User: The target is a Rho-GAP domain-containing protein from Chitinophagaceae, possibly a single domain of it.

Target sequence: MSKSTKALIKGIKKMLKNRGSLTVKEVKLLSDVVVHLESHEKLNGEQKVQNGALVVQLLLRFLTDPTIGEGLSHLVHSLIDKLV

Starting minibinder sequence: DEEEEEEEEAEEEFVIIAIFVEEDENGELIFVFIFENINDGSYKIVRMSFSDFKRIVREAMASAPPRERERFLLFFAMAFFLYELAEELRRQQ

Computed backbone of the complex, before any changes:
Amino acid sequence: MSKSTKALIKGIKKMLKNRGSLTVKEVKLLSDVVVHLESHEKLNGEQKVQNGALVVQLLLRFLTDPTIGEGLSHLVHSLIDKLV
Amino acid sequence: DEEEEEEEEAEEEFVIIAIFVEEDENGELIFVFIFENINDGSYKIVRMSFSDFKRIVREAMASAPPRERERFLLFFAMAFFLYELAEELRRQQ
């Protein structure tokens, strides 16, 4: 399993353990992402590309939900400010 | 509701809606972020190197409350996963 895949699984599982602020939908979403990540290295070619894209799409939705917190709005502003 | 005529604050409330990895003109893999302004539906596209991305995330995380650092780290891990996937696909070609 690649270092990036292991790190992502570890990070998600840590959030699931400290899930006091997570909704039921968020817990299910993150759990589904872990399932996709654990199967990822067994995939090849187009299936691996599609699985990776799904993982990123789901995580991006979770992380950028405006109800999640002010911390990522600072990151968004920092990323946009590189343009100026 | 208050209507203040500050150019940036009144018009700009952005969310990230997409992240891609593309090859630039020099053959380097770069991130491409698409932001949507939730007030008017307009888009901005920002391109940056992995090193710039890493610097920006590190700096943003340093100023963030400790309780939010897990989300920053997860965001970085997700972006790195996408970057490594793109590298792997390039090697298979």
């Amino acid at each position: 399993m690649s270092k990036s895949t292991k790190a992502l699984i570890k990070g998600i599982k840590k959030m699931l353990k400290n899930r006091g602020s997570l909704t039921v939908k968020e817990v299910k979403l993150l759990s589904d992402v872990v399932v996709h990540l654990e199967s990822h290295e067994k995939l090849n070619g187009e299936q691996k590309v599609q699985n990776g894209a799904l993982v990123v799409q789901l995580l991006l939705r979770f992380l950028t939900d405006p109800t999640i917190g002010e911390g990522l709005s600072h990151l968004v502003h920092s990323l946009i400010d590189k343009l100026v | 509701d208050e209507e203040e005529e500050e150019e940036e604050e009144a018009e700009e409330e952005f969310v990230i809606i997409a992240i891609f990895v593309e090859e630039d003109e020099n053959g380097e893999l770069i991130f491409v972020f698409i932001f949507e302004n939730i007030n008017d539906g307009s888009y901005k596209i920002v391109r940056m190197s992995f090193s710039d991305f890493k610097r920006i995330v590190r700096e943003a995380m340093a100023s963030a409350p400790p309780r939010e650092r897990e989300r920053f780290l997860l965001f970085f891990a997700m972006a790195f996963f996408l970057y490594e996937l793109a590298e792997e696909l390039r090697r298979q070609q």

Reply: All structures and outcomes discussed here come from computational models, and none has been checked by experiment.

User: What does p.Met78Ala do to the binder?

Reply: The modelled interface deteriorates sharply relative to the starting design, which is our reference. Met78, in the binder's second helix, lies against the target's Val56, Leu59, Leu60 and Leu63. Alanine only grazes Leu8, Val56 and Leu59, so it probably leaves a hollow in this hydrophobic patch.

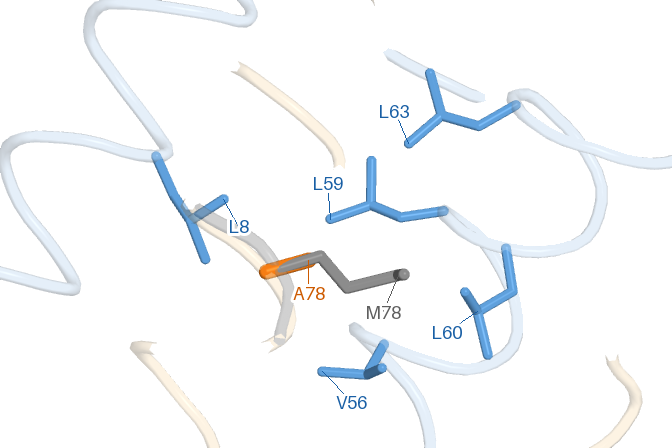
The p.Met78Ala site with target Leu8, Val56, Leu59, Leu60 and Leu63, showing the old side chain in gray, the new one in orange and target residues in blue. Only one of the repeated predictions is pictured each time, with dashes for its possible hydrogen bonds; the text goes by what most predictions agree on, which may be fewer bonds.

User: How does p.Phe35Met fare?

Reply: It ranks worse. On the binder's second strand, methionine meets the same target residues as phenylalanine: Val76, Leu79 and Ile80. The local contacts therefore do not explain the loss. Methionine's flexibility may contribute, as may shifts elsewhere, including the loss of binder Ser63's hydrogen bond to target His74.

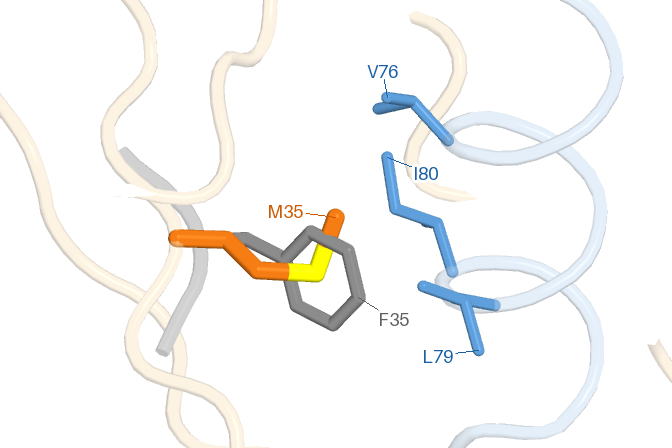
The p.Phe35Met substitution beside target Val76, Leu79 and Ile80.

User: What about p.Phe81Val?

Reply: That is a large predicted loss. From the binder's second helix, Phe81 spans a pocket formed by the target's Leu8, Leu37, His40, Gly52, Val55 and Val56. Valine reaches only Gly52 and Val55. It is still hydrophobic, but seems much too short to fill the space.

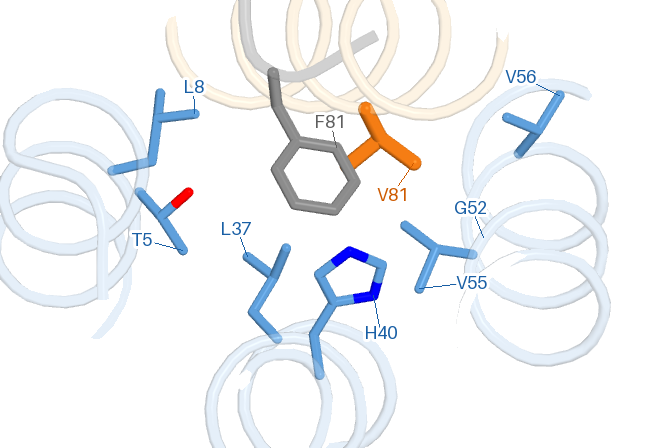
The p.Phe81Val site among target Thr5, Leu8, Leu37, His40, Gly52, Val55 and Val56.

User: And a charged residue there, p.Phe81Glu?

Reply: This mutant also ranks far worse than the reference. Glutamate touches the target's Ser4 and Leu8 and forms a hydrogen bond with Thr5, but abandons the rest of the pocket. Burying a carboxylate among mostly nonpolar residues is costly, and the new bond apparently cannot make up for the missing ring.

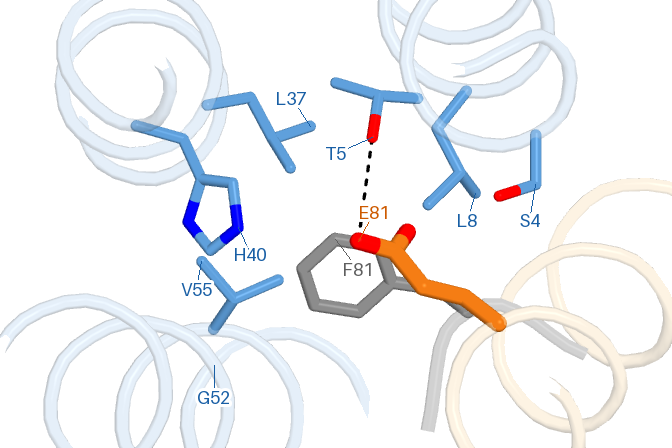
The p.Phe81Glu site with target Ser4, Thr5, Leu8, Leu37, His40, Gly52 and Val55.

User: What happens with p.Phe81Leu?

Reply: The modelled interface deteriorates, though less than with valine or glutamate. Leucine retains only the target's Leu8 and Val55, and binder Glu88 loses its salt bridge to target Lys48. Together, these mutants suggest that the pocket needs both hydrophobicity and the breadth of a ring, so Phe81 stays.

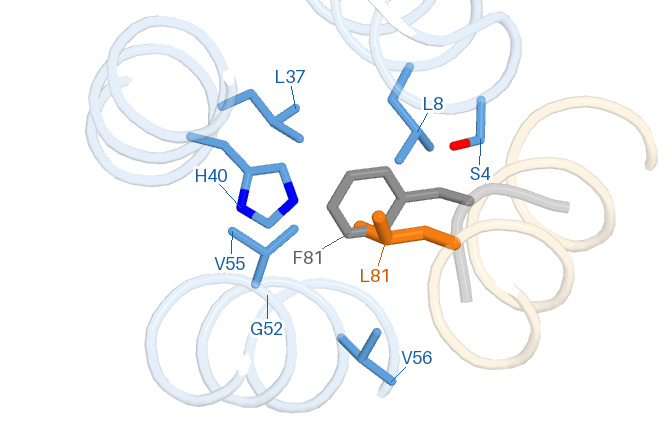
The p.Phe81Leu site with target Ser4, Leu8, Leu37, His40, Gly52, Val55 and Val56.

User: How does p.Met78Tyr compare with the reference?

Reply: It ranks worse. Tyrosine keeps methionine's partners on the target, Val56, Leu59, Leu60 and Leu63, and adds a hydrogen bond to the backbone of Val56. Nearby, however, binder Leu74 loses target Phe62, and binder Arg71 loses target Ile68. A rigid ring may disturb the seating of the helix. With alanine apparently too small, the site seems to suit a long, pliable side chain.

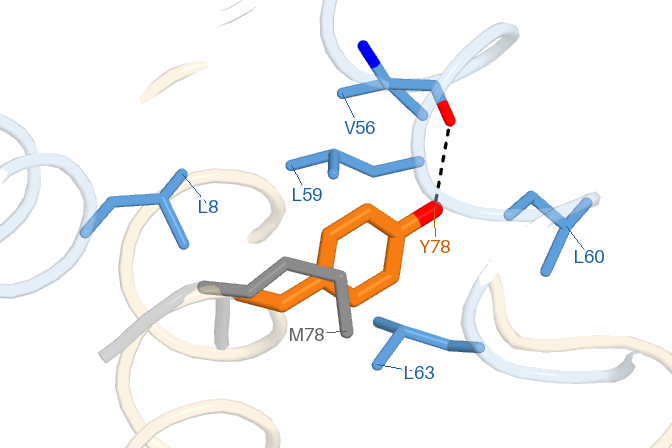
The p.Met78Tyr substitution next to target Leu8, Val56, Leu59, Leu60 and Leu63.

User: What is the effect of p.Ser63Gln?

Reply: The ranking is essentially unchanged. Ser63, in the binder's first helix, hydrogen-bonds to target His74, whereas glutamine finds no lasting partner. Elsewhere, binder Arg67 gains a salt bridge to target Glu70, while binder Arg55 comes close to the similarly charged target Lys82. Either the hydrogen bond matters little or these changes offset one another. The reference keeps serine.

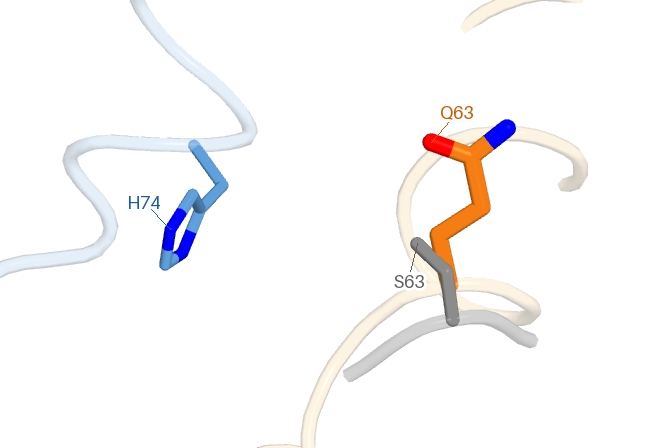
The p.Ser63Gln site beside target His74.

User: And p.Phe35Ile?

Reply: There is no clear predicted gain or loss, so Phe35 stays. Isoleucine holds the target's Val76 and Ile80 but no longer reaches Leu79, while binder Phe14 picks up target Val76 and His77. A ring is evidently not essential here. Isoleucine may do better than methionine because its branched side chain suits a strand.

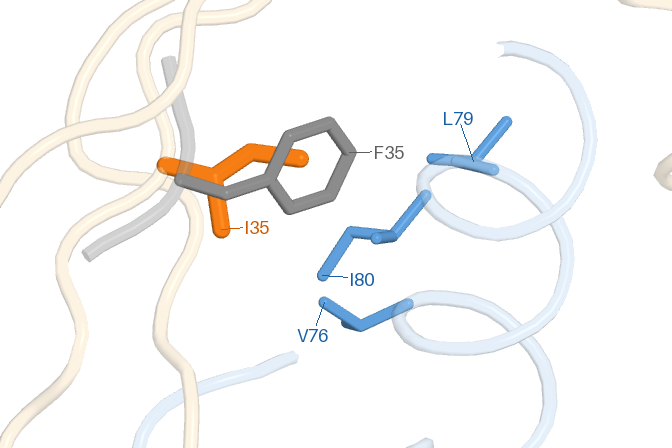
The p.Phe35Ile substitution with target Val76, Leu79 and Ile80.

User: What does p.Ala77Ile do?

Reply: It produces a large predicted loss. Ala77, in the binder's second helix, touches only target Leu8, and isoleucine extends this to Ile12, Val33 and Leu59. But binder Phe81 loses its own contact with Leu8. Isoleucine branches close to the backbone, which is awkward in a helix, and may wedge into the target at its neighbour's expense.

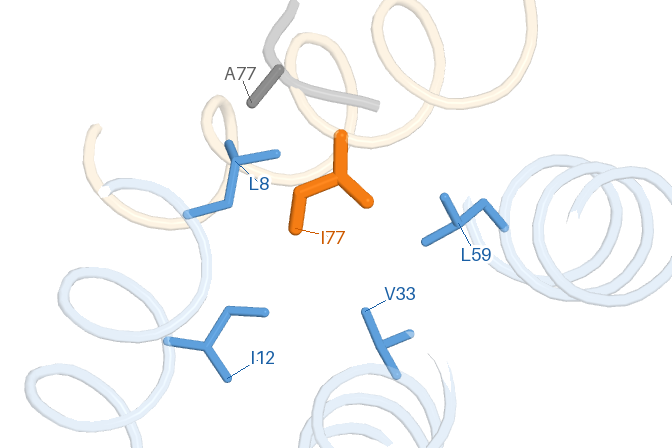
The p.Ala77Ile site among target Leu8, Ile12, Val33 and Leu59.

User: What about p.Ala77Leu?

Reply: The modelled interface improves, and this mutant becomes the reference. Leucine keeps alanine's contact with target Leu8 and adds Ala7, while binder Phe72 gains target His74 and binder Phe75 gains target Leu72. Leucine branches farther out than isoleucine and favors helices, so it plausibly covers more surface without crowding Phe81.

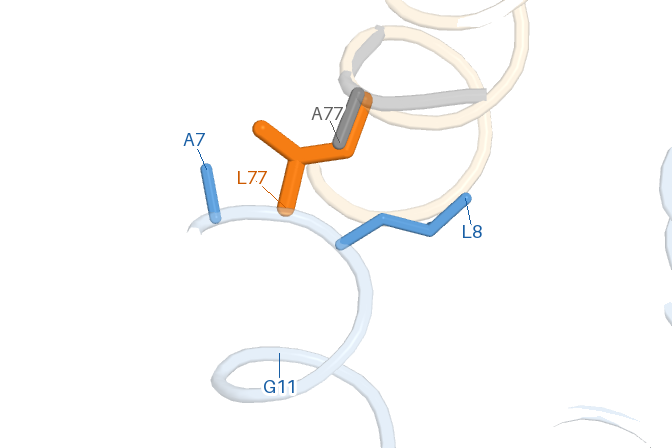
The p.Ala77Leu substitution beside target Ala7, Leu8 and Gly11.

User: With Leu77 in place, how does p.Phe53Ala fare?

Reply: It ranks far worse. Phe53, in the binder's first helix, rests against target Leu79, which alanine cannot reach. Binder Phe33 picks up Leu79, evidently without making good the loss. The damage is large for such a limited contact, so the ring may also support the binder's own core.

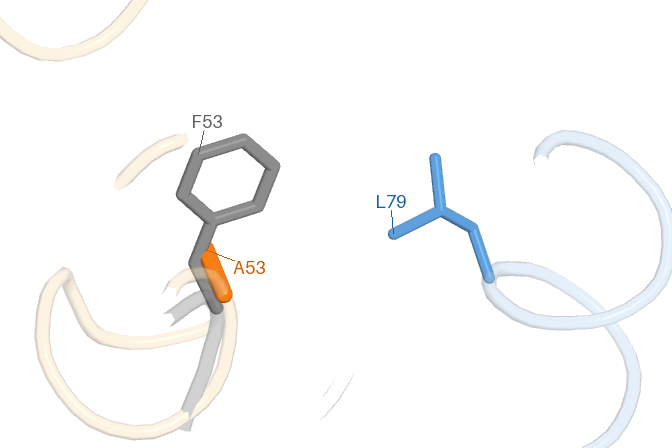
The p.Phe53Ala site next to target Leu79.

User: What happens with p.Leu89Glu?

Reply: The mutant ranks level with the reference and is not carried forward. Leu89, near the end of the binder's second helix, leans on target Val49, which glutamate merely brushes. The position probably lies at the rim, where a charge can remain in water.

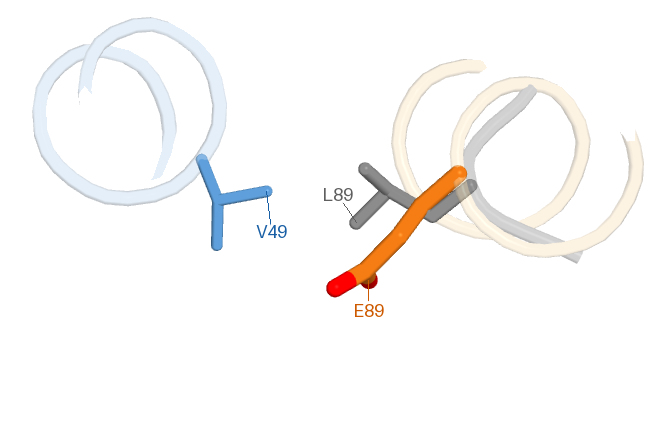
The p.Leu89Glu substitution beside target Val49.

User: And p.Glu11Pro?

Reply: The modelled interface is about as good as before, and Glu11 is retained. This position is in a binder loop, where neither glutamate nor proline makes a persistent contact with the target. Removing the charge and stiffening the backbone there seem to matter little.

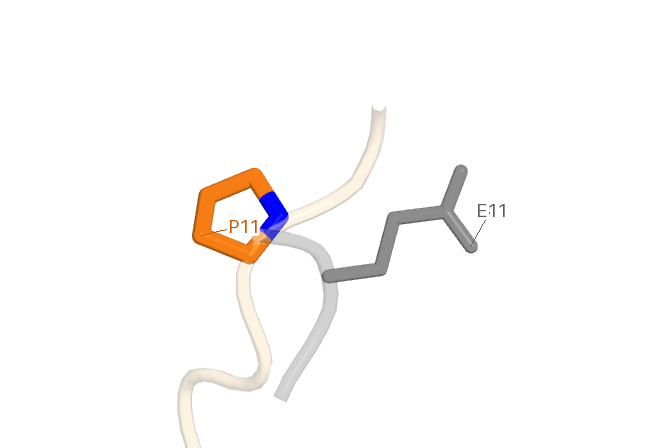
The p.Glu11Pro site, with no target residue near enough to be drawn.

User: What does p.Ile16Pro do?

Reply: It gives a predicted gain and becomes the reference, with Leu77 retained. In the binder's first strand, Ile16 touches target Leu60 and Val76. Proline keeps both and adds Thr64 and Leu72, while binder Ala60 regains target Leu75 and binder Leu74 gains target Leu59. Proline often disrupts strands because it lacks a backbone NH, but here its compact ring may let the two surfaces settle closer together.

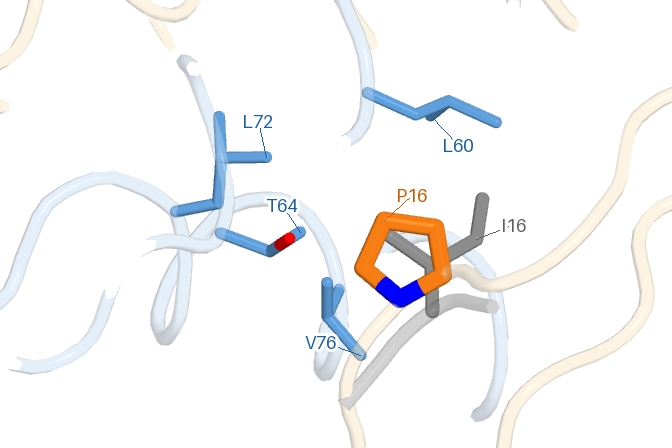
The p.Ile16Pro substitution among target Leu60, Thr64, Leu72 and Val76.

User: How does p.Leu85Ile compare?

Reply: The modelled interface deteriorates badly. In the reference, Leu85 of the binder's second helix lies against target His40 and Lys48, whereas isoleucine meets Val49 and Gly52 instead. Binder Glu84 also loses its hydrogen bond to the backbone of target Ser4, and binder Pro16 loses target Val76. As at position 77, branching near the backbone may shift the helix, with effects across the interface.

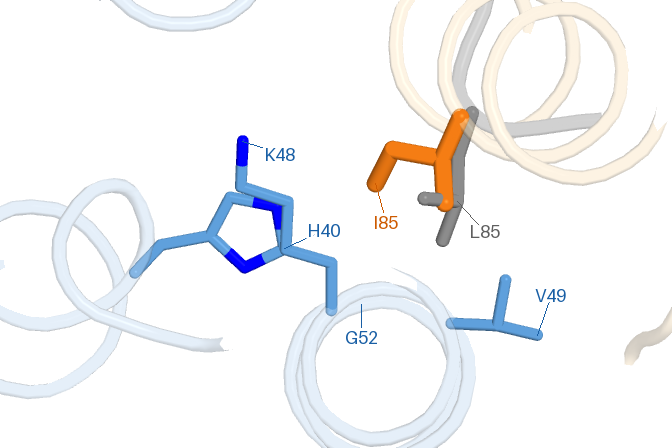
The p.Leu85Ile site with target His40, Lys48, Val49 and Gly52.

User: What about p.Leu77Ala, now that Pro16 is present?

Reply: It ranks worse, so Leu77 stays. Alanine keeps target Leu8 but gives up Ala7. This reversal supports the view that leucine contributes in its own right, with or without Pro16.

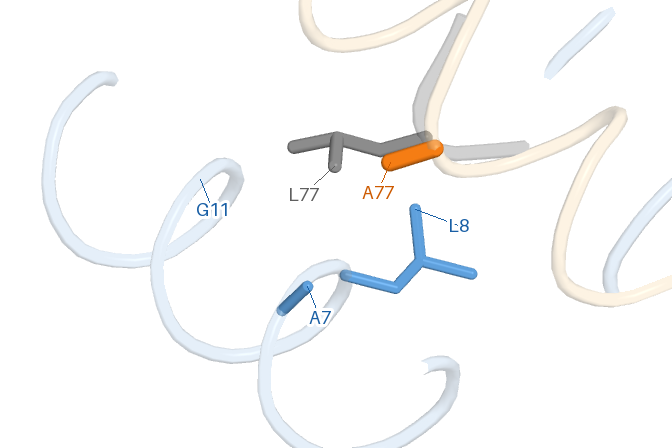
The p.Leu77Ala substitution beside target Ala7, Leu8 and Gly11.

User: Which design is best overall?

Reply: It is the one carrying p.Ile16Pro and p.Ala77Leu. It ranks better than the starting design, and its interface is predicted with confidence.

Final sequence: DEEEEEEEEAEEEFVPIAIFVEEDENGELIFVFIFENINDGSYKIVRMSFSDFKRIVREAMASAPPRERERFLLFFLMAFFLYELAEELRRQQ

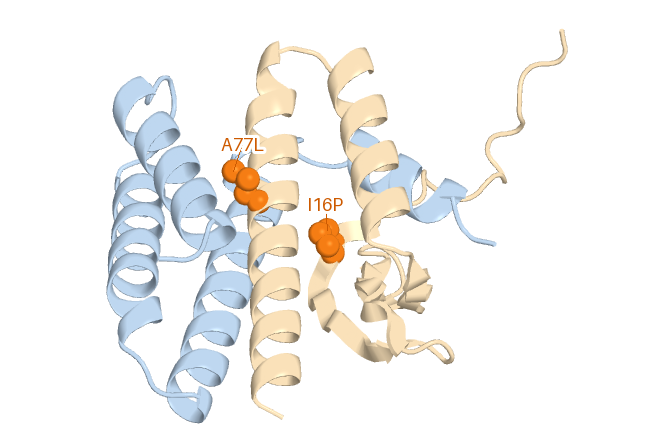
The whole final complex, with the target in pale blue, the binder in pale orange and the side chains that differ from the start as orange spheres.

User: What does this target want from a binder?

Reply: The predictions favor well-fitted hydrophobic side chains against the target's helices. On the binder's second helix, that means an aromatic ring at 81 for the pocket around target Leu37, His40 and Val55, and a flexible methionine at 78 against target Val56, Leu59 and Leu60. Leucine is preferred at 77, by target Ala7 and Leu8, and at 85, by target His40 and Lys48.

Elsewhere, the models favor a bulky Phe53 against target Leu79, phenylalanine or isoleucine at 35 against target Val76 and Ile80, and a compact Pro16 between target Leu60, Thr64, Leu72 and Val76. Binder positions 11, 63 and 89 tolerate the substitutions tried.

The predictions argue against smaller side chains at binder positions 53, 78 and 81, a charge at 81, tyrosine at 78, methionine at 35, and isoleucine at 77 or 85. An added contact or hydrogen bond appears to help only when the surrounding fit is preserved.